Point mutations at the interface of a nanobody and a DJ-1/PfpI domain protein

The target was a DJ-1/PfpI domain-containing protein from Sphaerotilaceae, represented by this sequence: MNTPTRTVHLYLFEGFADWEAAYAVAGINTPEFQKTPGDWQVKTVAAAGANLTRSMGGLSVMPDIRLSTLFPDDSELLILPGGAGWDKGEHMEAAKKAQEFLDAGKRVAAICGATAGLARLGVLDDRQHTSNALSYLKGVEEYAGSDRYVDEPVVSDRGLLTAGGMSALDFARAIFETLDIYEPDTLEAWYQLNKTGKSAYFAKMAQAAEGR

The starting binder was a nanobody (VHH) of 125 residues: QVQLQESGGGLVQPGGSLRLSCAASGFTFNTIFDSWVRQAPGEGREWVSYISILFGLTYYADSVKGRFTIARDNVKNTLYLLMDSLKSDDTAVYYCARLVLVRVTPTGLERKLVWGQGTQVTVSS

Here is the predicted structure of the unmutated complex.
Amino acid sequence: MNTPTRTVHLYLFEGFADWEAAYAVAGINTPEFQKTPGDWQVKTVAAAGANLTRSMGGLSVMPDIRLSTLFPDDSELLILPGGAGWDKGEHMEAAKKAQEFLDAGKRVAAICGATAGLARLGVLDDRQHTSNALSYLKGVEEYAGSDRYVDEPVVSDRGLLTAGGMSALDFARAIFETLDIYEPDTLEAWYQLNKTGKSAYFAKMAQAAEGR
Amino acid sequence: QVQLQESGGGLVQPGGSLRLSCAASGFTFNTIFDSWVRQAPGEGREWVSYISILFGLTYYADSVKGRFTIARDNVKNTLYLLMDSLKSDDTAVYYCARLVLVRVTPTGLERKLVWGQGTQVTVSS
């Protein structure tokens, strides 16, 4: 019998920032160094569902499911990438889905402009969080969370993980840590390898994989 | 069944060179990395070099850096260790070791380290 697959969902929309969640979704979907290889998968969700979605970088992606069919019990994490539409007040169905996840005790990870979408719903007001900058969030009229802004690459509070748009690698590390996808020493070596390019960190990953 | 067999060892004088080969037979899909490991008499194992299958990232222990080169011929499914400027301290049995990902259930995978039989390298005048 098949072991249940744990699923992470990535929200897609026209113009989503390709790179912001790329480390995260690749590391979730790639089993070689994971703690329990084969347990995890990534599925994509979009408001319309079956329409091709074009990324900021020009990649064309067919979403796996419609956002309206996604429920918290189906998912371990909802990931919201950035893109220009958040600044225009777009994607509020996705922001409301994220609030539904958090209200159900599930996890959300939001990066860059997606944090502004959450700010519009008051989601950040009572949680520690970060963004591109505090001044960026202060541009959102509904935002009342300045007292809880933390100027770090990534911040986690009560199932919500937030990041600035320049922090894609840190965003992925925090996601892997929160979901317990990698052993701690493997995760640190993975982070340093991708940050520095130094092959000694590949050796550390290899040693950790041997020792299981 | 993946099987690994080393060859190319022998007796060589200090300053000499050798090329070790590791031939793989059987199932080789889902290889994560290859490595060379040596063990001198009365000592523990020392990982001297690794090569990842994806991107060909390499690593060398400080004891061999600049003198040894790891390489892989993917067409022949053969791993090499080119050893130059050999020293008496390089005397050891050399093993190739391959980390593979194997399917154990329809959705379950496990990592497995596969070892060769070893080849003796002796550096002596």
């Amino acid at each position: 019998m098949n072991t249940p697959t744990r699923t992470v969902h990535l929200y897609l929309f026209e113009g989503f920032a390709d790179w912001e969640a790329a480390y995260a979704v690749a590391g979730i979907n790639t089993p070689e160094f994971q703690k329990t290889p084969g347990d995890w998968q990534v599925k994509t969700v979009a408001a319309a569902g079956a329409n091709l979605t074009r990324s900021m970088g020009g990649l064309s992606v067919m979403p796996d499911i419609r956002l309206s069919t996604l429920f918290p019990d189906d998912s371990e994490l909802l990931i919201l990438p950035g893109g220009a539409g958040w600044d225009k007040g777009e994607h509020m169905e996705a922001a409301k889905k994220a609030q539904e996840f958090l209200d159900a005790g599930k996890r959300v990870a939001a990066i860059c402009g997606a944090t502004a979408g959450l700010a519009r719903l008051g989601v950040l007001d009572d949680r520690q969080h970060t963004s591109n900058a505090l001044s960026y969030l202060k541009g959102v009229e509904e935002y009342a969370g300045s007292d809880r802004y933390v100027d770090e690459p990534v911040v986690s509070d009560r199932g919500l993980l937030t990041a600035g748009g320049m922090s894609a690698l840190d965003f992925a590390r925090a996601i892997f840590e929160t979901l317990d996808i990698y052993e701690p020493d493997t995760l640190e070596a993975w982070y340093q390898l991708n940050k520095t390019g130094k092959s000694a960190y590949f050796a550390k990953m290899a040693q950790a994989a041997e020792g299981r | 069944q993946v099987q690994l067999q080393e060859s190319g060892g022998g007796l060589v004088q200090p300053g000499g060179s050798l090329r070790l080969s590791c031939a793989a037979s059987g199932f080789t899909f889902n290889t994560i990395f290859d490595s060379w490991v040596r063990q001198a008499p009365g000592e523990g194992r020392e990982w001297v070099s690794y090569i990842s299958i994806l991107f060909g990232l390499t690593y060398y222990a400080d004891s061999v850096k600049g003198r040894f080169t790891i390489a892989r011929d993917n067409v022949k499914n053969t791993l090499y260790l080119l050893m130059d400027s050999l020293k008496s301290d390089d005397t050891a049995v050399y093993y190739c070791a391959r980390l593979v990902l194997v399917r154990v259930t329809p959705t379950g995978l496990e990592r497995k380290l596969v070892w060769g039989q070893g080849t003796q390298v002796t550096v002596s005048s």

The site had two parts: a target loop including P31, E32, F33, Q34 and P37, and a helical surface including L193, S199, A200, F202, A203, M205, A206 and E210. The starting binder met the loop with I32 of CDR1 and L101, L109 and R111 of CDR3. It met the helical surface with its own F33, framework W47, several CDR2 residues and L113. Residues are numbered sequentially along each chain, without an antibody numbering scheme.

Every structure and binding outcome here was computed, and none was measured. Each step was made from, and compared with, the best design up to that point, called the current lead.

Step 1. Scoring Y59I in CDR2 suggested far poorer predicted binding. The tyrosine had rested against target A200 and A203, whereas the isoleucine variant could not be placed reliably on the target. The starting interface may have depended on a broad ring covering these small residues. The mutation was dropped.

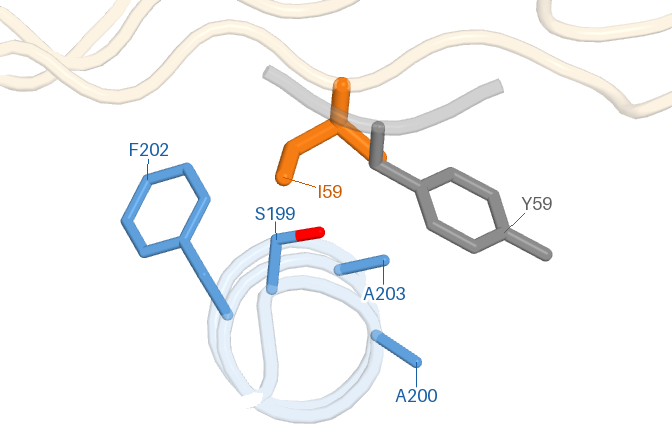
Binder Y59I near target S199, A200, F202 and A203, with the old side chain gray, the new one orange and target residues blue. Each close-up shows one of several predicted models, with close polar atoms joined by dashes; the discussion ignores those that don't recur across predictions.

Step 2. L57R in CDR2 was flagged as probably far looser in modelled binding than the current lead. The leucine had only grazed target F202, and the arginine variant gave no dependable complex. A long, charged side chain may have been hard to accommodate beside that aromatic ring. L57 stayed.

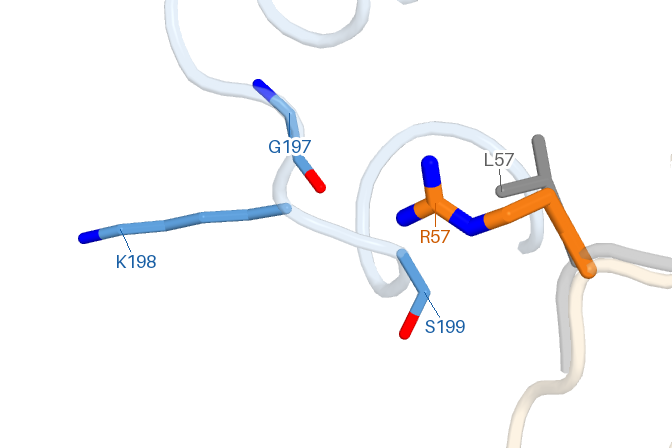
Binder L57R, overlaid on the earlier design's pose, with target G197, K198 and S199.

Step 3. The complex bearing T58N in CDR2 was predicted to be far tighter than that of the current lead. The threonine had made a backbone hydrogen bond to target S199, which the asparagine scarcely reached. Elsewhere, binder L54 gained contacts with target T30 and F33, and binder F55 with target L193. The benefit therefore seemed indirect, perhaps a better seating of the hydrophobic tip of CDR2. This variant became the current lead.

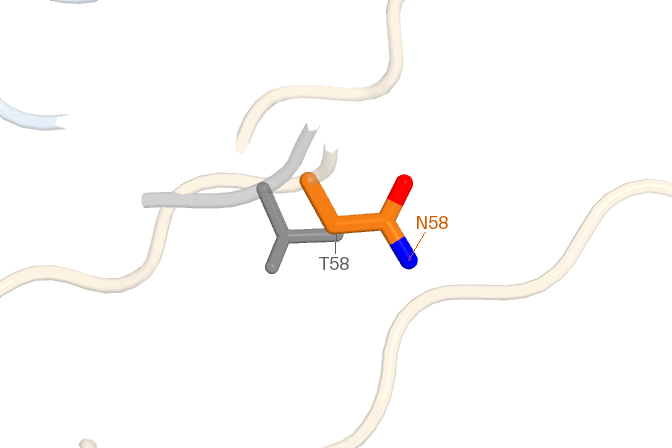
Binder T58N, with no target residue close enough to draw.

Step 4. With F55E in CDR2, the nanobody was expected to be a far poorer binder. The phenylalanine had nestled among target F33, L193, F202 and M205, and no reliable pose emerged with glutamate. Burying a carboxylate in this nonpolar pocket would probably cost its hydration without supplying a partner charge. F55 was kept.

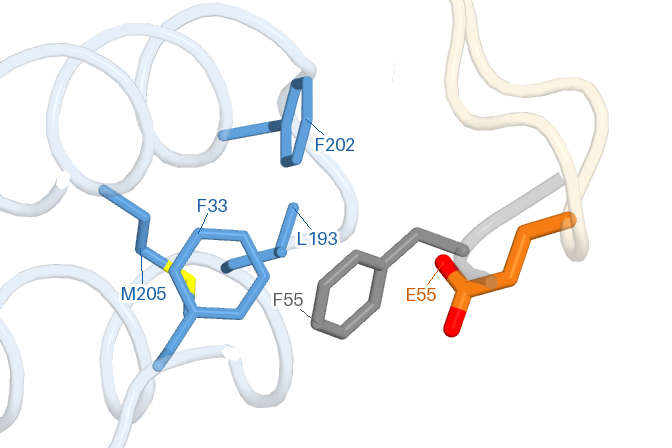
Binder F55E, overlaid on the earlier design's pose, with target F33, L193, F202 and M205.

Step 5. Scoring of P106N in CDR3 placed its predicted binding about level with the current lead. The proline had brushed target M1, N2 and T3, and the asparagine brushed the first two. So peripheral a position apparently contributed little with either side chain. The mutation was not carried forward.

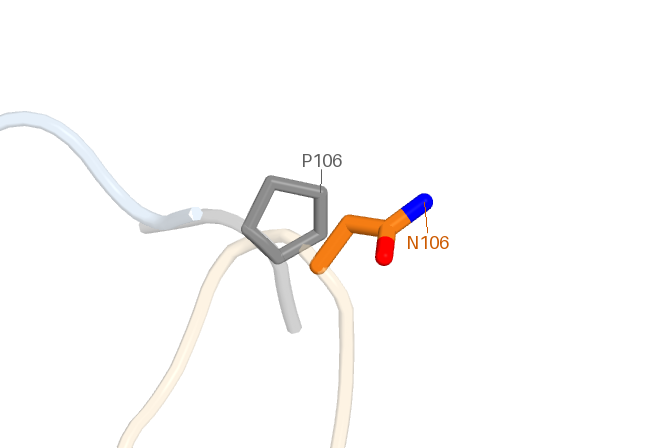
Binder P106N, with no target residue within drawing range.

Step 6. I32Y in CDR1 was predicted to strongly disfavor complex formation. The isoleucine had lain against target E32 and F33, but the tyrosine variant had no trustworthy placement. The space beside this loop may have been too tight for a large ring. I32 remained.

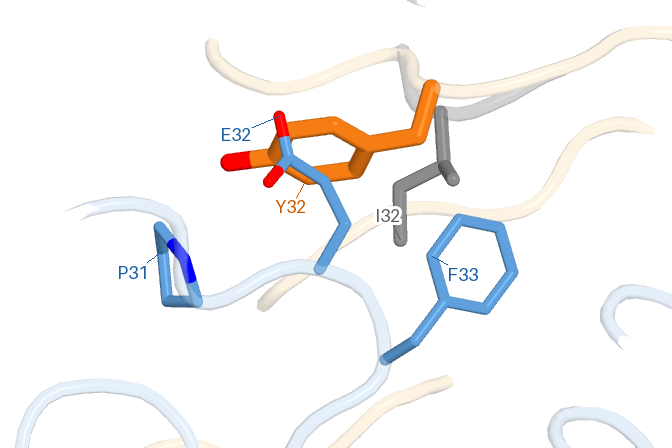
Binder I32Y beside target P31, E32 and F33.

Step 7. Scoring the binder double mutation F33N/S52A suggested far weaker predicted binding. In CDR1, binder F33 had contacted target F202, A206 and E210, while S52 of CDR2 had also met target F202. The variant yielded no convincing complex. Loss of the aromatic ring was a plausible cause, but this step could not separate the two mutations. Neither was kept.

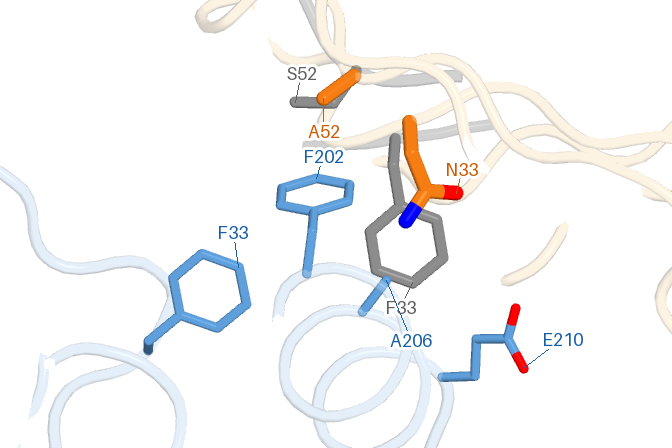
Binder F33N/S52A with target F33, F202, A206 and E210.

Step 8. Y59I, now in the presence of N58, was flagged as probably indistinguishable from the current lead in modelled binding. The tyrosine had covered target S199, A200 and A203, and the isoleucine exchanged A200 for F202. Among other shifts, binder Y50 lost contact with target F202 and moved its hydrogen bond from target R212 to E210. The contrast with step 1 suggested that N58 made the interface more tolerant of repacking. The current lead retained Y59.

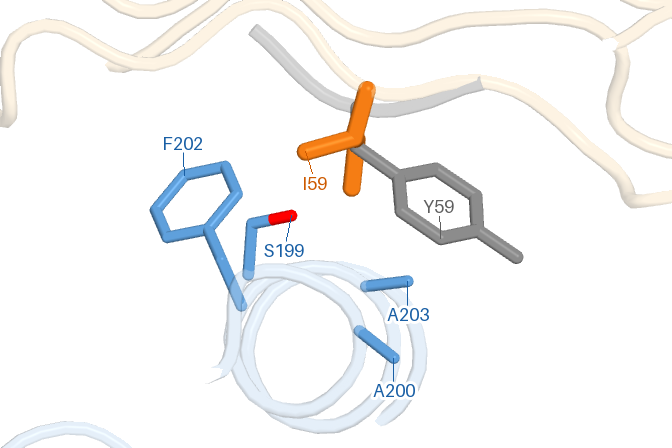
Binder Y59I with target S199, A200, F202 and A203.

Step 9. The complex bearing binder F33Y was computed to be tighter than that of the current lead. The ring still lay against target F202 and A206, though no longer against E210. Binder N30 gained a hydrogen bond to target E32, while binder L109 lost contact with target G38. Tyrosine preserved the aromatic packing and added a hydroxyl, but these contacts did not clearly explain its advantage. F33Y joined T58N in the current lead.

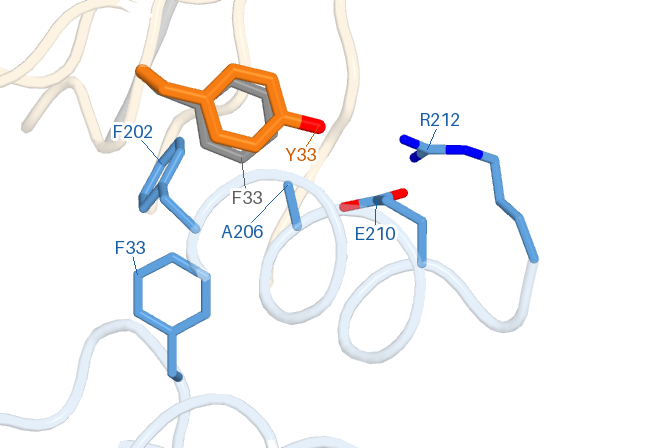
Binder F33Y with target F33, F202, A206, E210 and R212.

Step 10. With Y33N, the nanobody was expected to bind far more poorly. The tyrosine had covered target F202 and A206, and the asparagine variant found no reliable pose. A small polar amide presumably could not replace a ring on this nonpolar surface, which suggested that asparagine alone could have accounted for step 7. Y33 stayed.

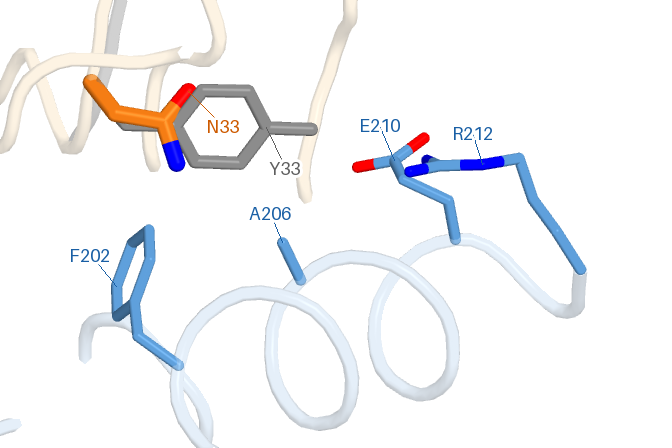
Binder Y33N, overlaid on the earlier design's pose, with target F202, A206, E210 and R212.

Step 11. Scoring of F55W placed its predicted binding below the current lead. The tryptophan kept the contacts with target F33, F202 and M205 but lost L193. Binder L54 also parted from target F33, and binder R103 from target M1. The pocket seemed to select for shape as well as hydrophobicity, with the larger indole fitting less well. F55 was retained.

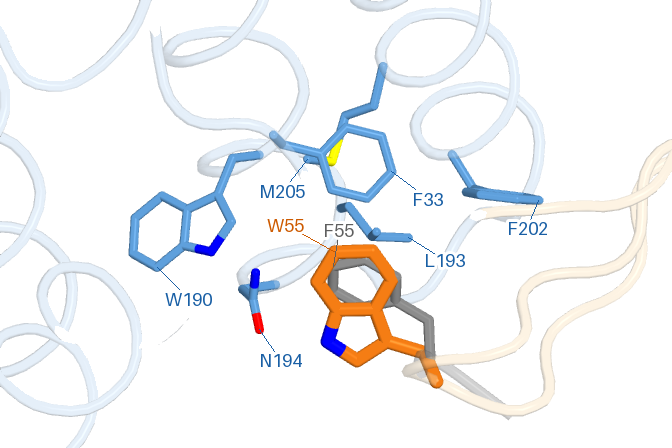
Binder F55W among target F33, W190, L193, N194, F202 and M205.

Step 12. The reversion N58T was predicted to strongly disfavor complex formation. Here both residues made a backbone hydrogen bond to target S199, so that bond could not explain the difference. Although binder L109 gained target P31, binder Y50, L54 and F55 lost their contacts with target F202, F33 and L193, respectively. This largely mirrored step 3 and supported a role for N58 in positioning CDR2. N58 was kept.

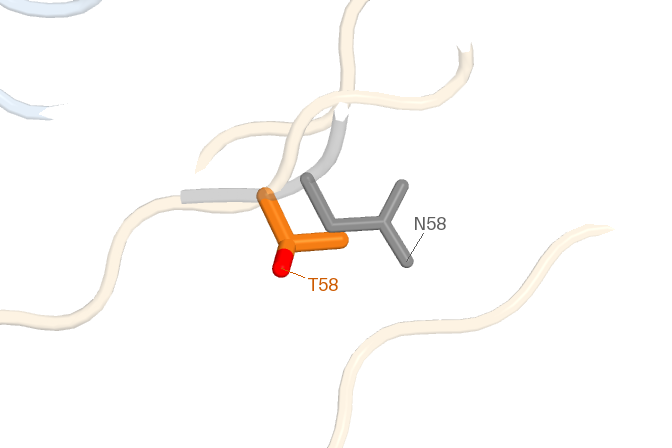
Binder N58T, with no target residue near enough to show.

Step 13. Scoring L99W in CDR3 suggested far poorer predicted binding. The leucine had leaned on target E210, and the tryptophan variant could not be positioned with confidence. Its rigid double ring was probably too bulky for the space. The mutation was discarded.

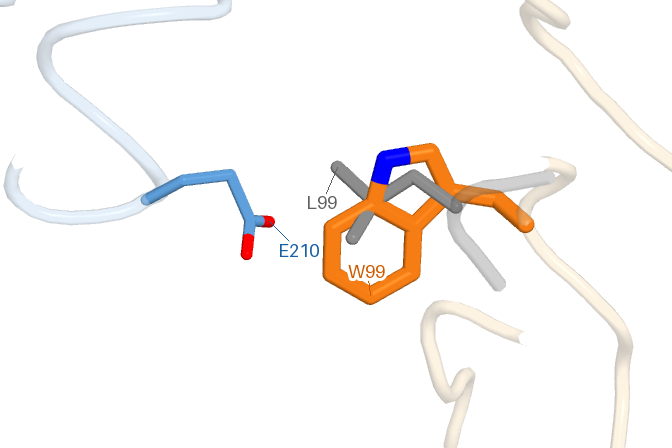
Binder L99W, overlaid on the earlier design's pose, with target E210.

Step 14. S52L was flagged as probably far looser in modelled binding than the current lead. The serine had sat directly against target F202, and leucine gave no dependable complex. A small residue here may have left room for that target ring to settle among the surrounding binder side chains. S52 remained.

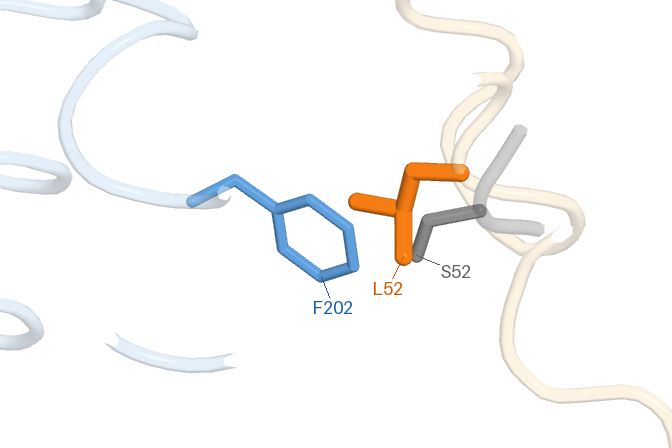
Binder S52L beside target F202.

Step 15. The complex bearing Y33L was predicted to be looser than that of the current lead. The leucine kept target A206 and reached target F33, but lost F202. New contacts from binder Y59 to target F202 and binder L99 to target A209 apparently did not compensate. The penalty was milder than with asparagine, suggesting that nonpolar bulk helped but a ring fitted better. Y33 was retained.

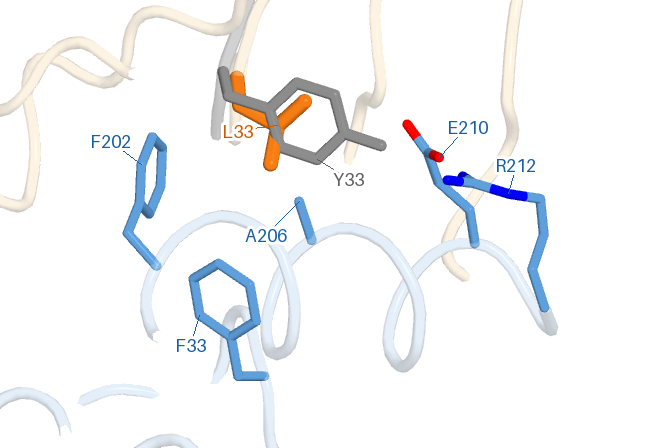
Binder Y33L with target F33, F202, A206, E210 and R212.

Step 16. With Y59F, the nanobody was expected to be a poorer binder than the current lead. Both rings contacted target S199, A200 and A203, so the contacts did not explain the decline. Only a hydroxyl had been removed, yet isoleucine, which also lacks one, had been tolerated in the earlier design of step 8. Y59 stayed.

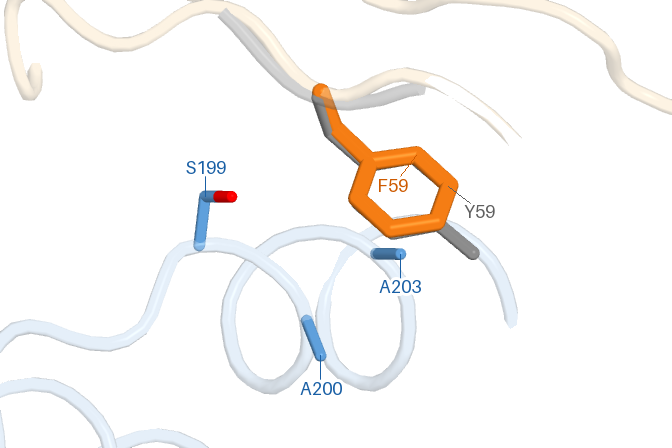
Binder Y59F with target S199, A200 and A203.

Step 17. Scoring of I32K placed its predicted binding far below the current lead. The isoleucine had fitted against target E32 and F33. Although lysine could in principle pair with that glutamate, no reliable pose emerged. Together with step 6, this suggested a preference for a compact nonpolar side chain. I32 was kept.

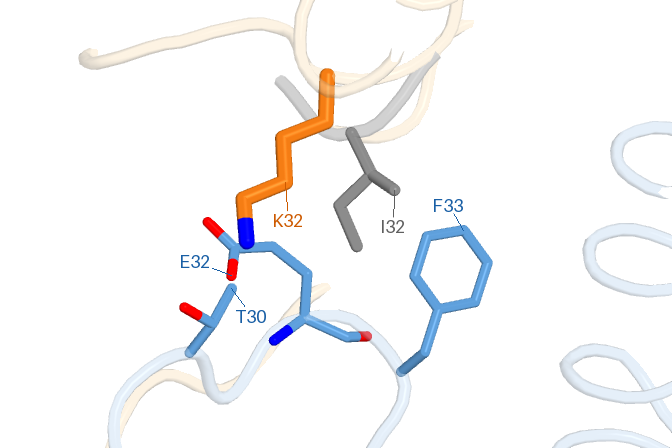
Binder I32K, overlaid on the earlier design's pose, with target T30, E32 and F33.

Step 18. N30R/L99M, in CDR1 and CDR3, was predicted to favor complex formation. Binder N30 had formed a hydrogen bond to target E32, whereas the arginine lay against that residue and formed a salt bridge with it. The flexible methionine kept the leucine's contact with target E210 and added A209. Binder Y33 and R111 also gained packing against target F33, and binder W47 a hydrogen bond to target E210. Either mutation, or both, could have been responsible, and both were carried forward.

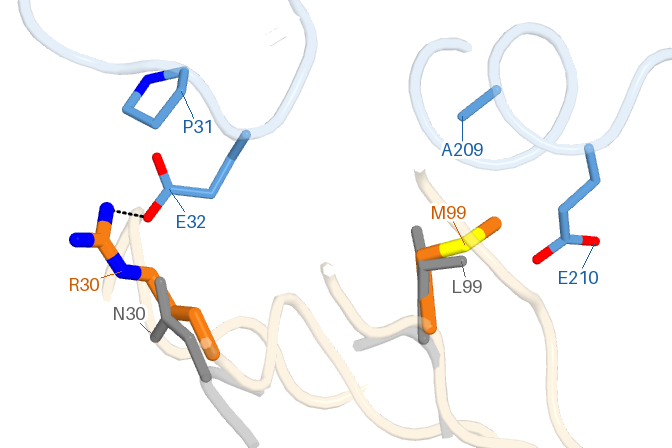
Binder N30R/L99M with target P31, E32, A209 and E210.

The best design overall carried N30R/F33Y/T58N/L99M. Its predicted binding was far better than that of the starting design, and its interface was modelled with confidence.

Its sequence was: QVQLQESGGGLVQPGGSLRLSCAASGFTFRTIYDSWVRQAPGEGREWVSYISILFGLNYYADSVKGRFTIARDNVKNTLYLLMDSLKSDDTAVYYCARMVLVRVTPTGLERKLVWGQGTQVTVSS

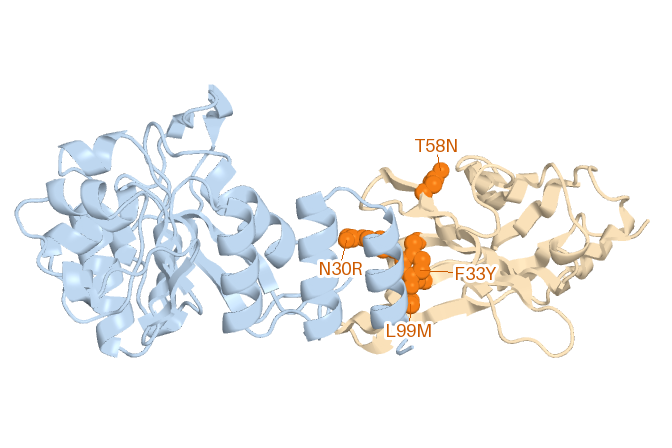
The whole final complex, with the target pale blue, the binder pale orange and the side chains that differ from the start as orange spheres.

The predictions favored a binder that surrounded target F202 and F33 with closely fitted, mostly nonpolar side chains. Binder position 33 did best with an aromatic ring, preferably tyrosine, which in the final model also formed a hydrogen bond to target E210. Phenylalanine suited binder position 55, against target W190, L193, F202 and M205. The rest of CDR2 favored a small serine at 52, leucine at 57, tyrosine at 59 and asparagine at 58, the last apparently for its effect on neighboring residues.

At the target loop, the predictions favored a compact isoleucine at binder position 32. Binder R30, paired with target E32, and M99, against target A209 and E210, were favored together but never tested apart. Binder W47, Y50, L54, L101, L109, R111 and L113 completed the modelled interface and were not varied.

The changes that the predictions argued against were added bulk at binder positions 32, 52 and 55, tryptophan at 99, the charged residues tried at 32, 55 and 57, loss of the ring at 33, threonine at 58 and phenylalanine at 59.